A tryptophan on a helix of the target, a NUMOD4 domain-containing protein from Pantoea, lies at the site this nanobody faces, together with a strand phenylalanine and loop valines. All structures and binding outcomes here are computer predictions, not measurements.

Target sequence: MIISATEEQWKPVPVEDYSRAYEVSTLGRVRGIDRIGSSDFFIRRIRGVIMKGRICSDGSKTVSLSVNRKRAKFCVDWLVASAFIANPHGYVTPRHLNNDLSDNRAVNLAWGTEAEVMQEATC

Starting nanobody, numbered sequentially along the chain: EVQLQASGGGLVQAGGSLRLSCAASRSLSHIYYLGWYRQAPGKQRELVASIFPFGLKMYPDSVKGRFAISRDNAENTVYLQMNSLKPEDTAVYYCNTVLYKRKTFWGQGTQVTVSS

At the start, the binder's CDR2 lays Phe52, Pro53, Phe54, Leu56 and Met58 over the patch around target Trp78 and Phe74. In CDR1, Tyr32 and Tyr33 rest on target Thr93 and Val92. In CDR3, Tyr100 and Arg102 reach target Asp58 and Asp77.

The first mutant is T104S, at a CDR3 threonine that grazes target Glu116. Computed binding goes up, and the mutation is kept. Ser104 makes a backbone hydrogen bond to target Gln119, while binder Val98 settles on target Val92 and binder Arg102 leaves target Thr93. Losing the methyl branch may let CDR3 sit more easily against the helix.

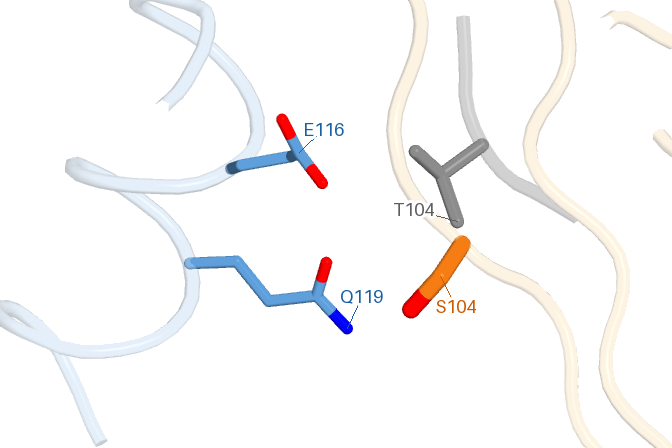
T104S beside target Glu116 and Gln119, with the old side chain gray, the new one orange and target residues blue. Only one of the repeated predictions is pictured each time, with dashes for its possible hydrogen bonds; only those that persist from model to model count as bonds in the text.

F52W enlarges the CDR2 ring that lies against target Trp78 and Val92. Computed binding goes down. No reliable pose emerges, but the indole is plausibly too bulky for that space.

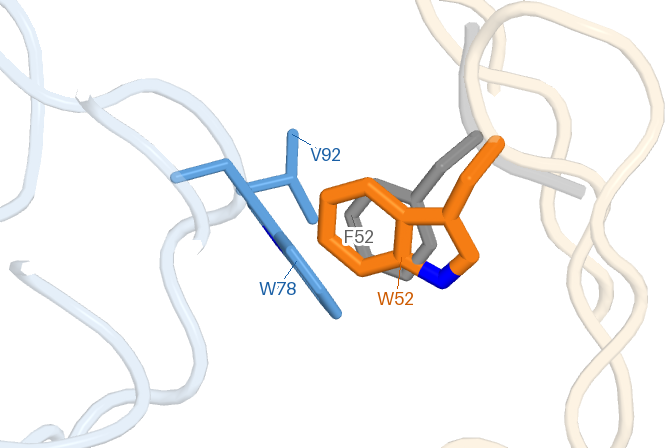
F52W with target Trp78 and Val92.

L56F puts a ring in place of the CDR2 leucine that contacts target Phe74 and Trp78. This lowers computed binding and leaves the pose uncertain. A flat, rigid ring may fit these aromatics less well than a branched aliphatic chain.

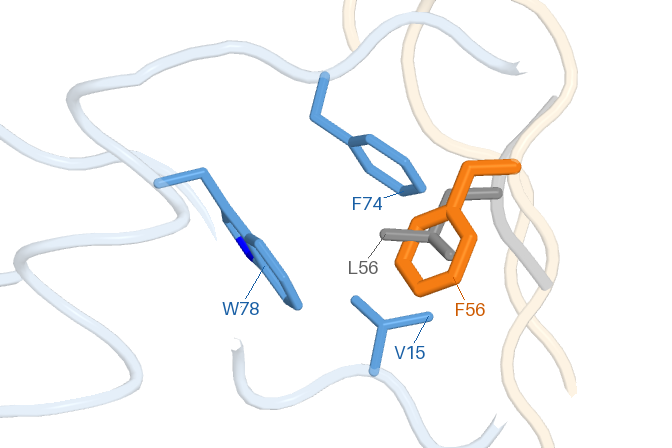
L56F with target Val15, Phe74 and Trp78.

Y33S/K101I changes the CDR1 tyrosine on target Val92 and a CDR3 lysine that brushes target Leu101. Computed binding falls sharply, and the nanobody cannot be placed with confidence. Lost ring packing or lost charge could be responsible, and the pair does not separate them.

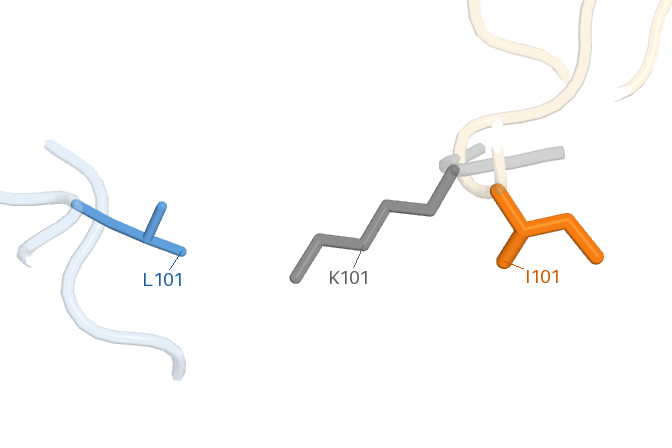
K101I near target Leu101, overlaid on the earlier pose.

Y33A/S104P trims the same tyrosine from target Val92 and replaces the serine bonded to target Gln119. The result is a large drop in computed binding, with no dependable pose. Proline restricts the backbone and lacks an amide hydrogen, so it may break that bond, though the missing ring could matter too.

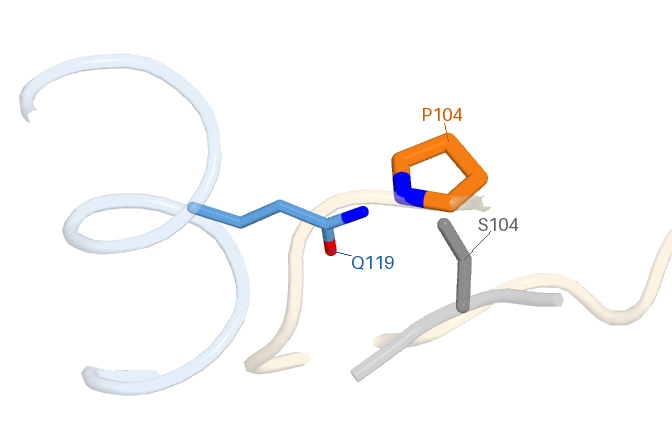
S104P near target Gln119, overlaid on the earlier pose.

F52S/F54Y alters two CDR2 rings: Phe52, on target Trp78 and Val92, and Phe54, on the target strand residues Thr62, Lys73, Phe74 and Cys75. Computed binding goes far down. The geometry is unresolved, but both mutations bring hydroxyls to a largely nonpolar contact, and either could be costly.

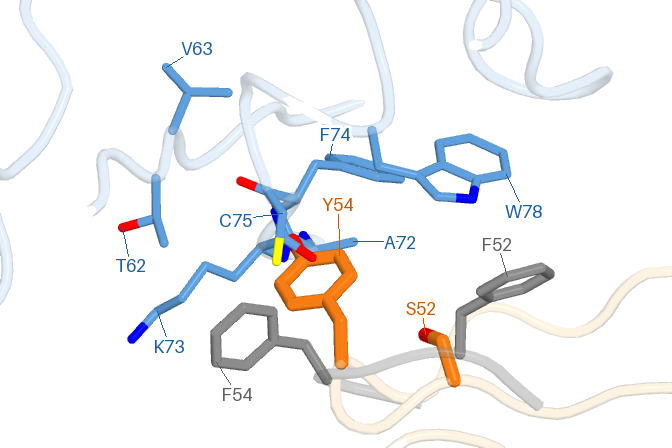
F52S/F54Y overlaid on the earlier pose, near target Thr62, Lys73, Phe74, Cys75 and Trp78.

L56T/Y100E replaces the leucine on target Phe74 and Trp78, along with a CDR3 tyrosine that now only skims target Asp58 and Leu101. Computed binding drops steeply, and no pose is trustworthy. Threonine may be too short and polar for the aromatic patch, and glutamate may be repelled by target Asp58.

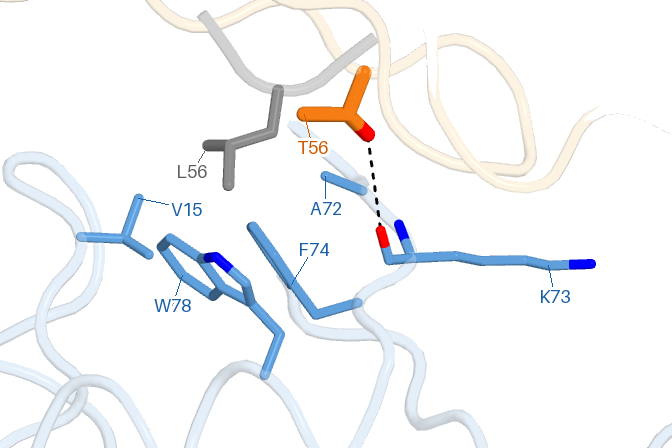
L56T with target Val15, Phe74 and Trp78.

F52L exchanges the ring on target Trp78 and Val92 for an aliphatic side chain. Computed binding is much lower. There is no firm pose to inspect, but hydrophobicity alone seems insufficient here. Taken with F52W, this suggests a need for a ring of about phenylalanine's size.

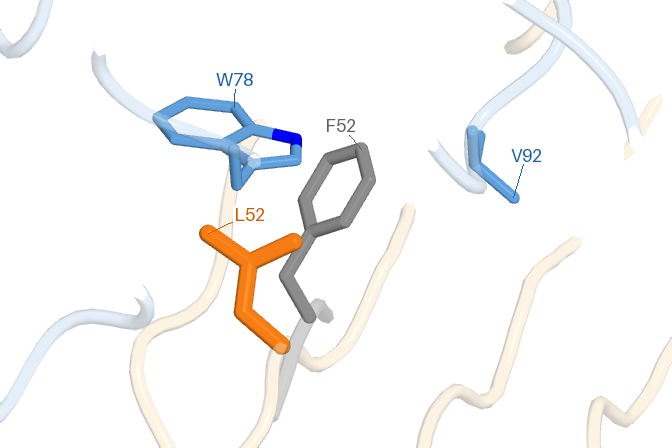
F52L with target Trp78 and Val92.

L56G removes the side chain that meets target Phe74 and Trp78. Computed binding goes down heavily, and the placement becomes unreliable. Glycine probably leaves the aromatics uncovered and loosens CDR2.

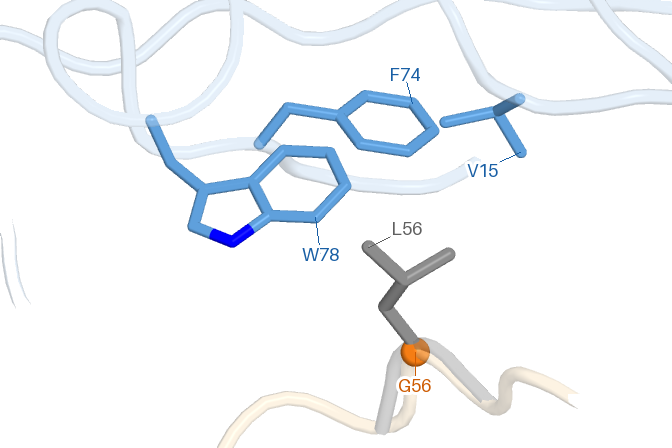
L56G overlaid on the earlier pose, near target Val15, Phe74 and Trp78.

L56Y/K103Y changes that same leucine and a CDR3 lysine lying against target Gln119. Computed binding rises, and both mutations join T104S in the best design so far. The pose shifts: Tyr56 contacts target Val15, Tyr18, Ala72 and Phe74 and hydrogen bonds to target Asp17, but gives up Trp78. Binder Phe52 loses target Val92, and Tyr103 has no lasting partner. The new hydrogen bond is a tempting explanation, but either mutation could account for the gain.

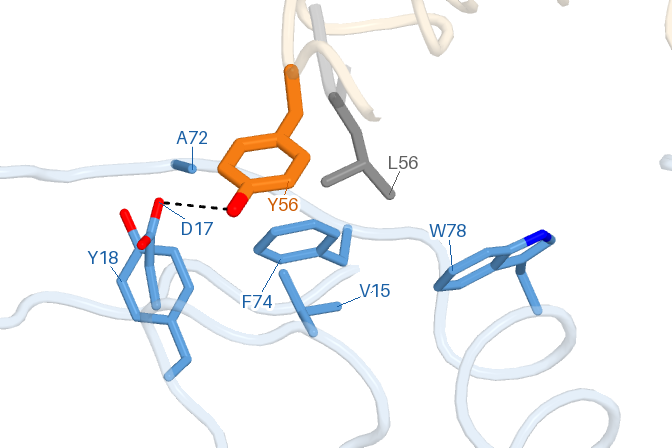
L56Y with target Val15, Asp17, Tyr18, Ala72, Phe74 and Trp78.

Y56L restores leucine in place of the tyrosine that reaches target Asp17 and Tyr18, leaving binder Tyr103 as it is. Computed binding goes up again, making T104S/K103Y the best design so far. The pose moves, Leu56 nestles against target Val15, Phe74 and Trp78, and binder Phe52 regains target Val92. Leucine appears to suit this patch better than either ring tried, even one that adds a hydrogen bond. The earlier gain therefore traces to K103Y, although its contacts do not explain why.

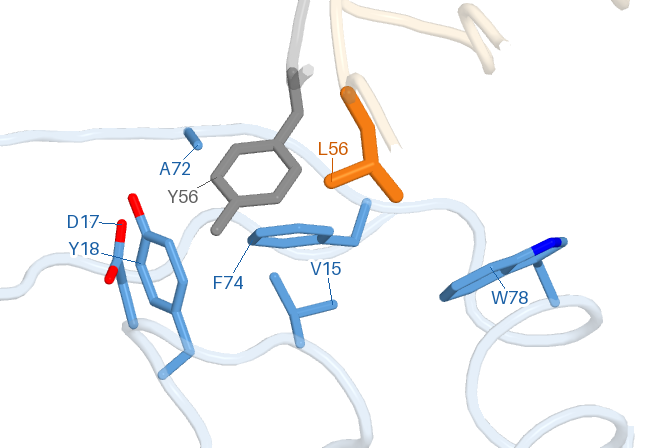
Y56L with target Val15, Asp17, Tyr18, Ala72, Phe74 and Trp78.

F54Y, now alone, adds a hydroxyl to the ring on target Thr62, Lys73 and Phe74. Computed binding falls a long way, with no convincing pose. The hydroxyl may lack room or a polar partner against the strands. This mutation could have been enough to cause the F52S/F54Y loss.

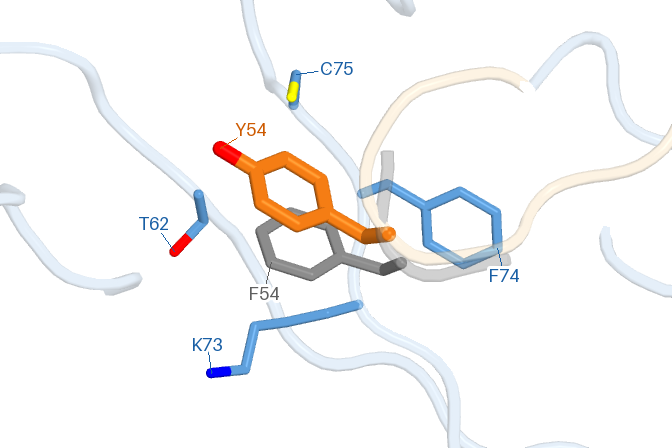
F54Y overlaid on the earlier pose, near target Thr62, Lys73, Phe74 and Cys75.

F52Y/Y100F adds a hydroxyl to the ring on target Trp78 and Val92, and removes one from binder Tyr100, which by now has no stable target contact. Computed binding increases, and both are carried forward. Tyr52 keeps the same partners, Phe100 stays unengaged, and binder Tyr32 loses a hydrogen bond to the backbone of target Val92. These contacts do not explain the gain or assign it to either mutation, but they fit a preference for a six-membered ring at position 52.

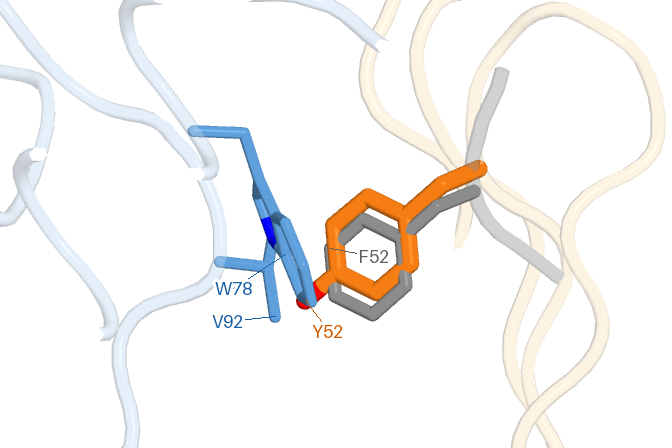
F52Y with target Trp78 and Val92.

Y33S/R102K changes the tyrosine on target Val92 and the CDR3 arginine that now makes a backbone hydrogen bond to target Thr113. Computed binding declines. Ser33 still touches Val92, but Lys102 only grazes Thr113, and binder Ser104 loses a hydrogen bond to target Gln119. In the binder's framework, Tyr37 gains a hydrogen bond to the backbone of target Gly90, and Leu47 meets target Val92. These additions apparently fail to offset the smaller CDR1 side chain, the looser CDR3, or both.

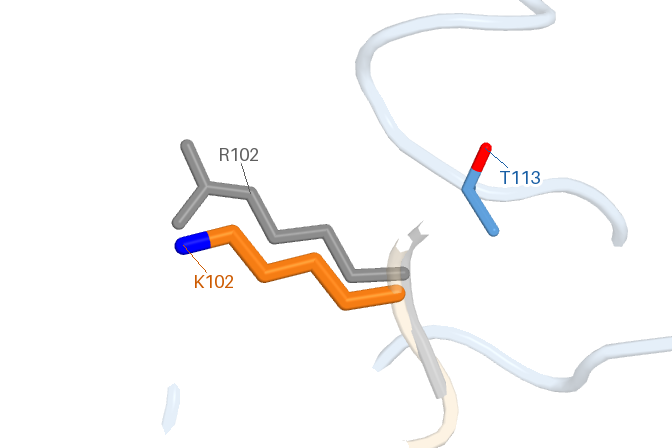
R102K with target Thr113.

V98I lengthens a CDR3 valine that is only in light contact with target Val92 and Thr93. Computed binding is essentially unchanged, so valine stays. Ile98 does press against target Val92 and Glu116, which suggests that extra packing here is worth little.

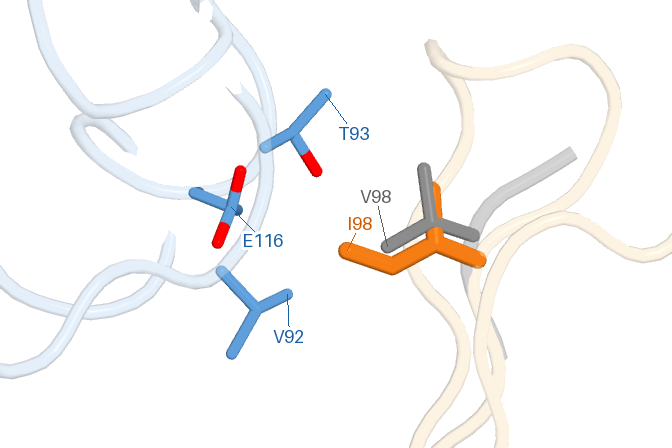
V98I with target Val92, Thr93 and Glu116.

Y33S/L56A shrinks both the tyrosine on target Val92 and the leucine on target Phe74 and Trp78. A large fall in computed binding follows, without a settled pose. Stripping nonpolar surface from CDR1 and CDR2 together is the likely cause, though the share of each is unknown.

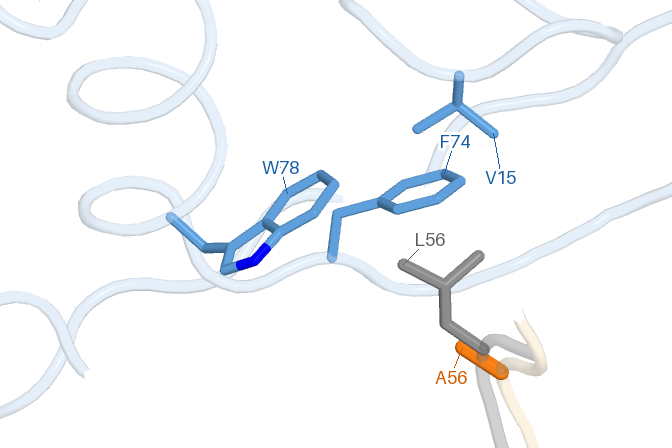
L56A overlaid on the earlier pose, near target Val15, Phe74 and Trp78.

R102V replaces the arginine that has the backbone hydrogen bond to target Thr113. Computed binding goes down. Val102 merely brushes target Thr113 and Ala115, and the bond is gone, as it is in the lysine mutant. The arginine side chain may help hold the loop where that bond can form.

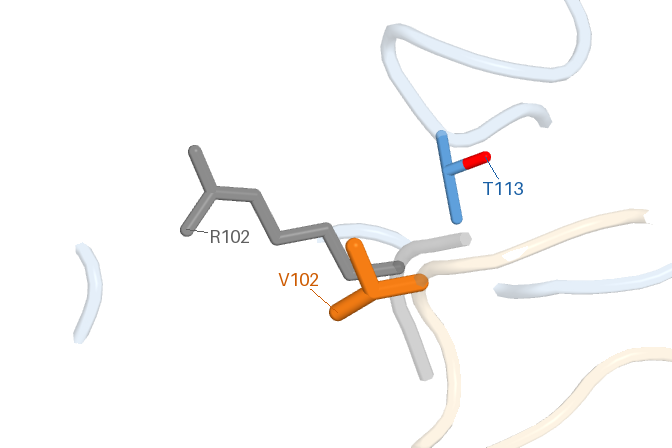
R102V with target Thr113.

The best design overall is F52Y/Y100F/K103Y/T104S, with computed binding far above the start and a confidently predicted interface.

Final sequence: EVQLQASGGGLVQAGGSLRLSCAASRSLSHIYYLGWYRQAPGKQRELVASIYPFGLKMYPDSVKGRFAISRDNAENTVYLQMNSLKPEDTAVYYCNTVLFKRYSFWGQGTQVTVSS

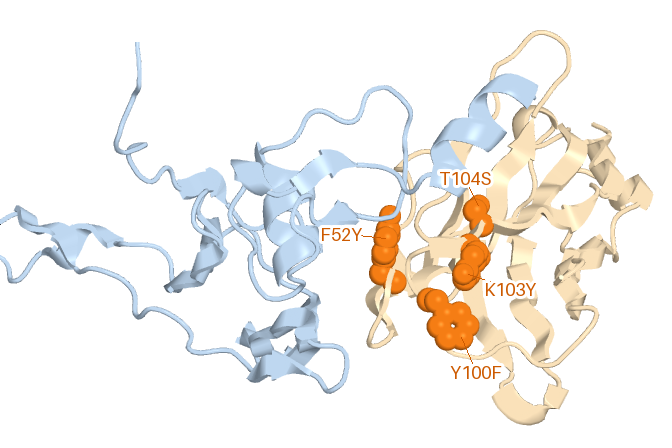
The final complex, with the target pale blue, the binder pale orange and the side chains that differ from the start as orange spheres.

The predictions favor a binder whose CDR2 closely fits the nonpolar patch around target Trp78. That means phenylalanine or tyrosine at position 52 against target Trp78 and Val92, phenylalanine at 54 against the strands, and leucine at 56 against target Phe74 and Trp78. Binder Pro53 and Met58 complete this surface but are untested. In CDR1, Tyr32 and Tyr33 cover target Thr93 and Val92. Keeping Tyr33 looks prudent, though it is only ever replaced alongside another mutation.

Around this core, the predictions favor Arg102 for its backbone bond to target Thr113, and a small, polar Ser104 for hydrogen bonding to target Gln119. Tyr103 helps for no visible reason. The final model also pairs binder Lys101 with target Asp77 and binder Lys64 with target Glu16 in salt bridges, and binder Trp106 hydrogen bonds to target Gln119.

Computed binding argues against tryptophan or leucine at binder position 52, a hydroxyl on the ring at 54, rings or very small residues at 56, and valine at 102. Proline at 104, isoleucine at 101 and glutamate at 100 are suspect, but only on the evidence of double mutants.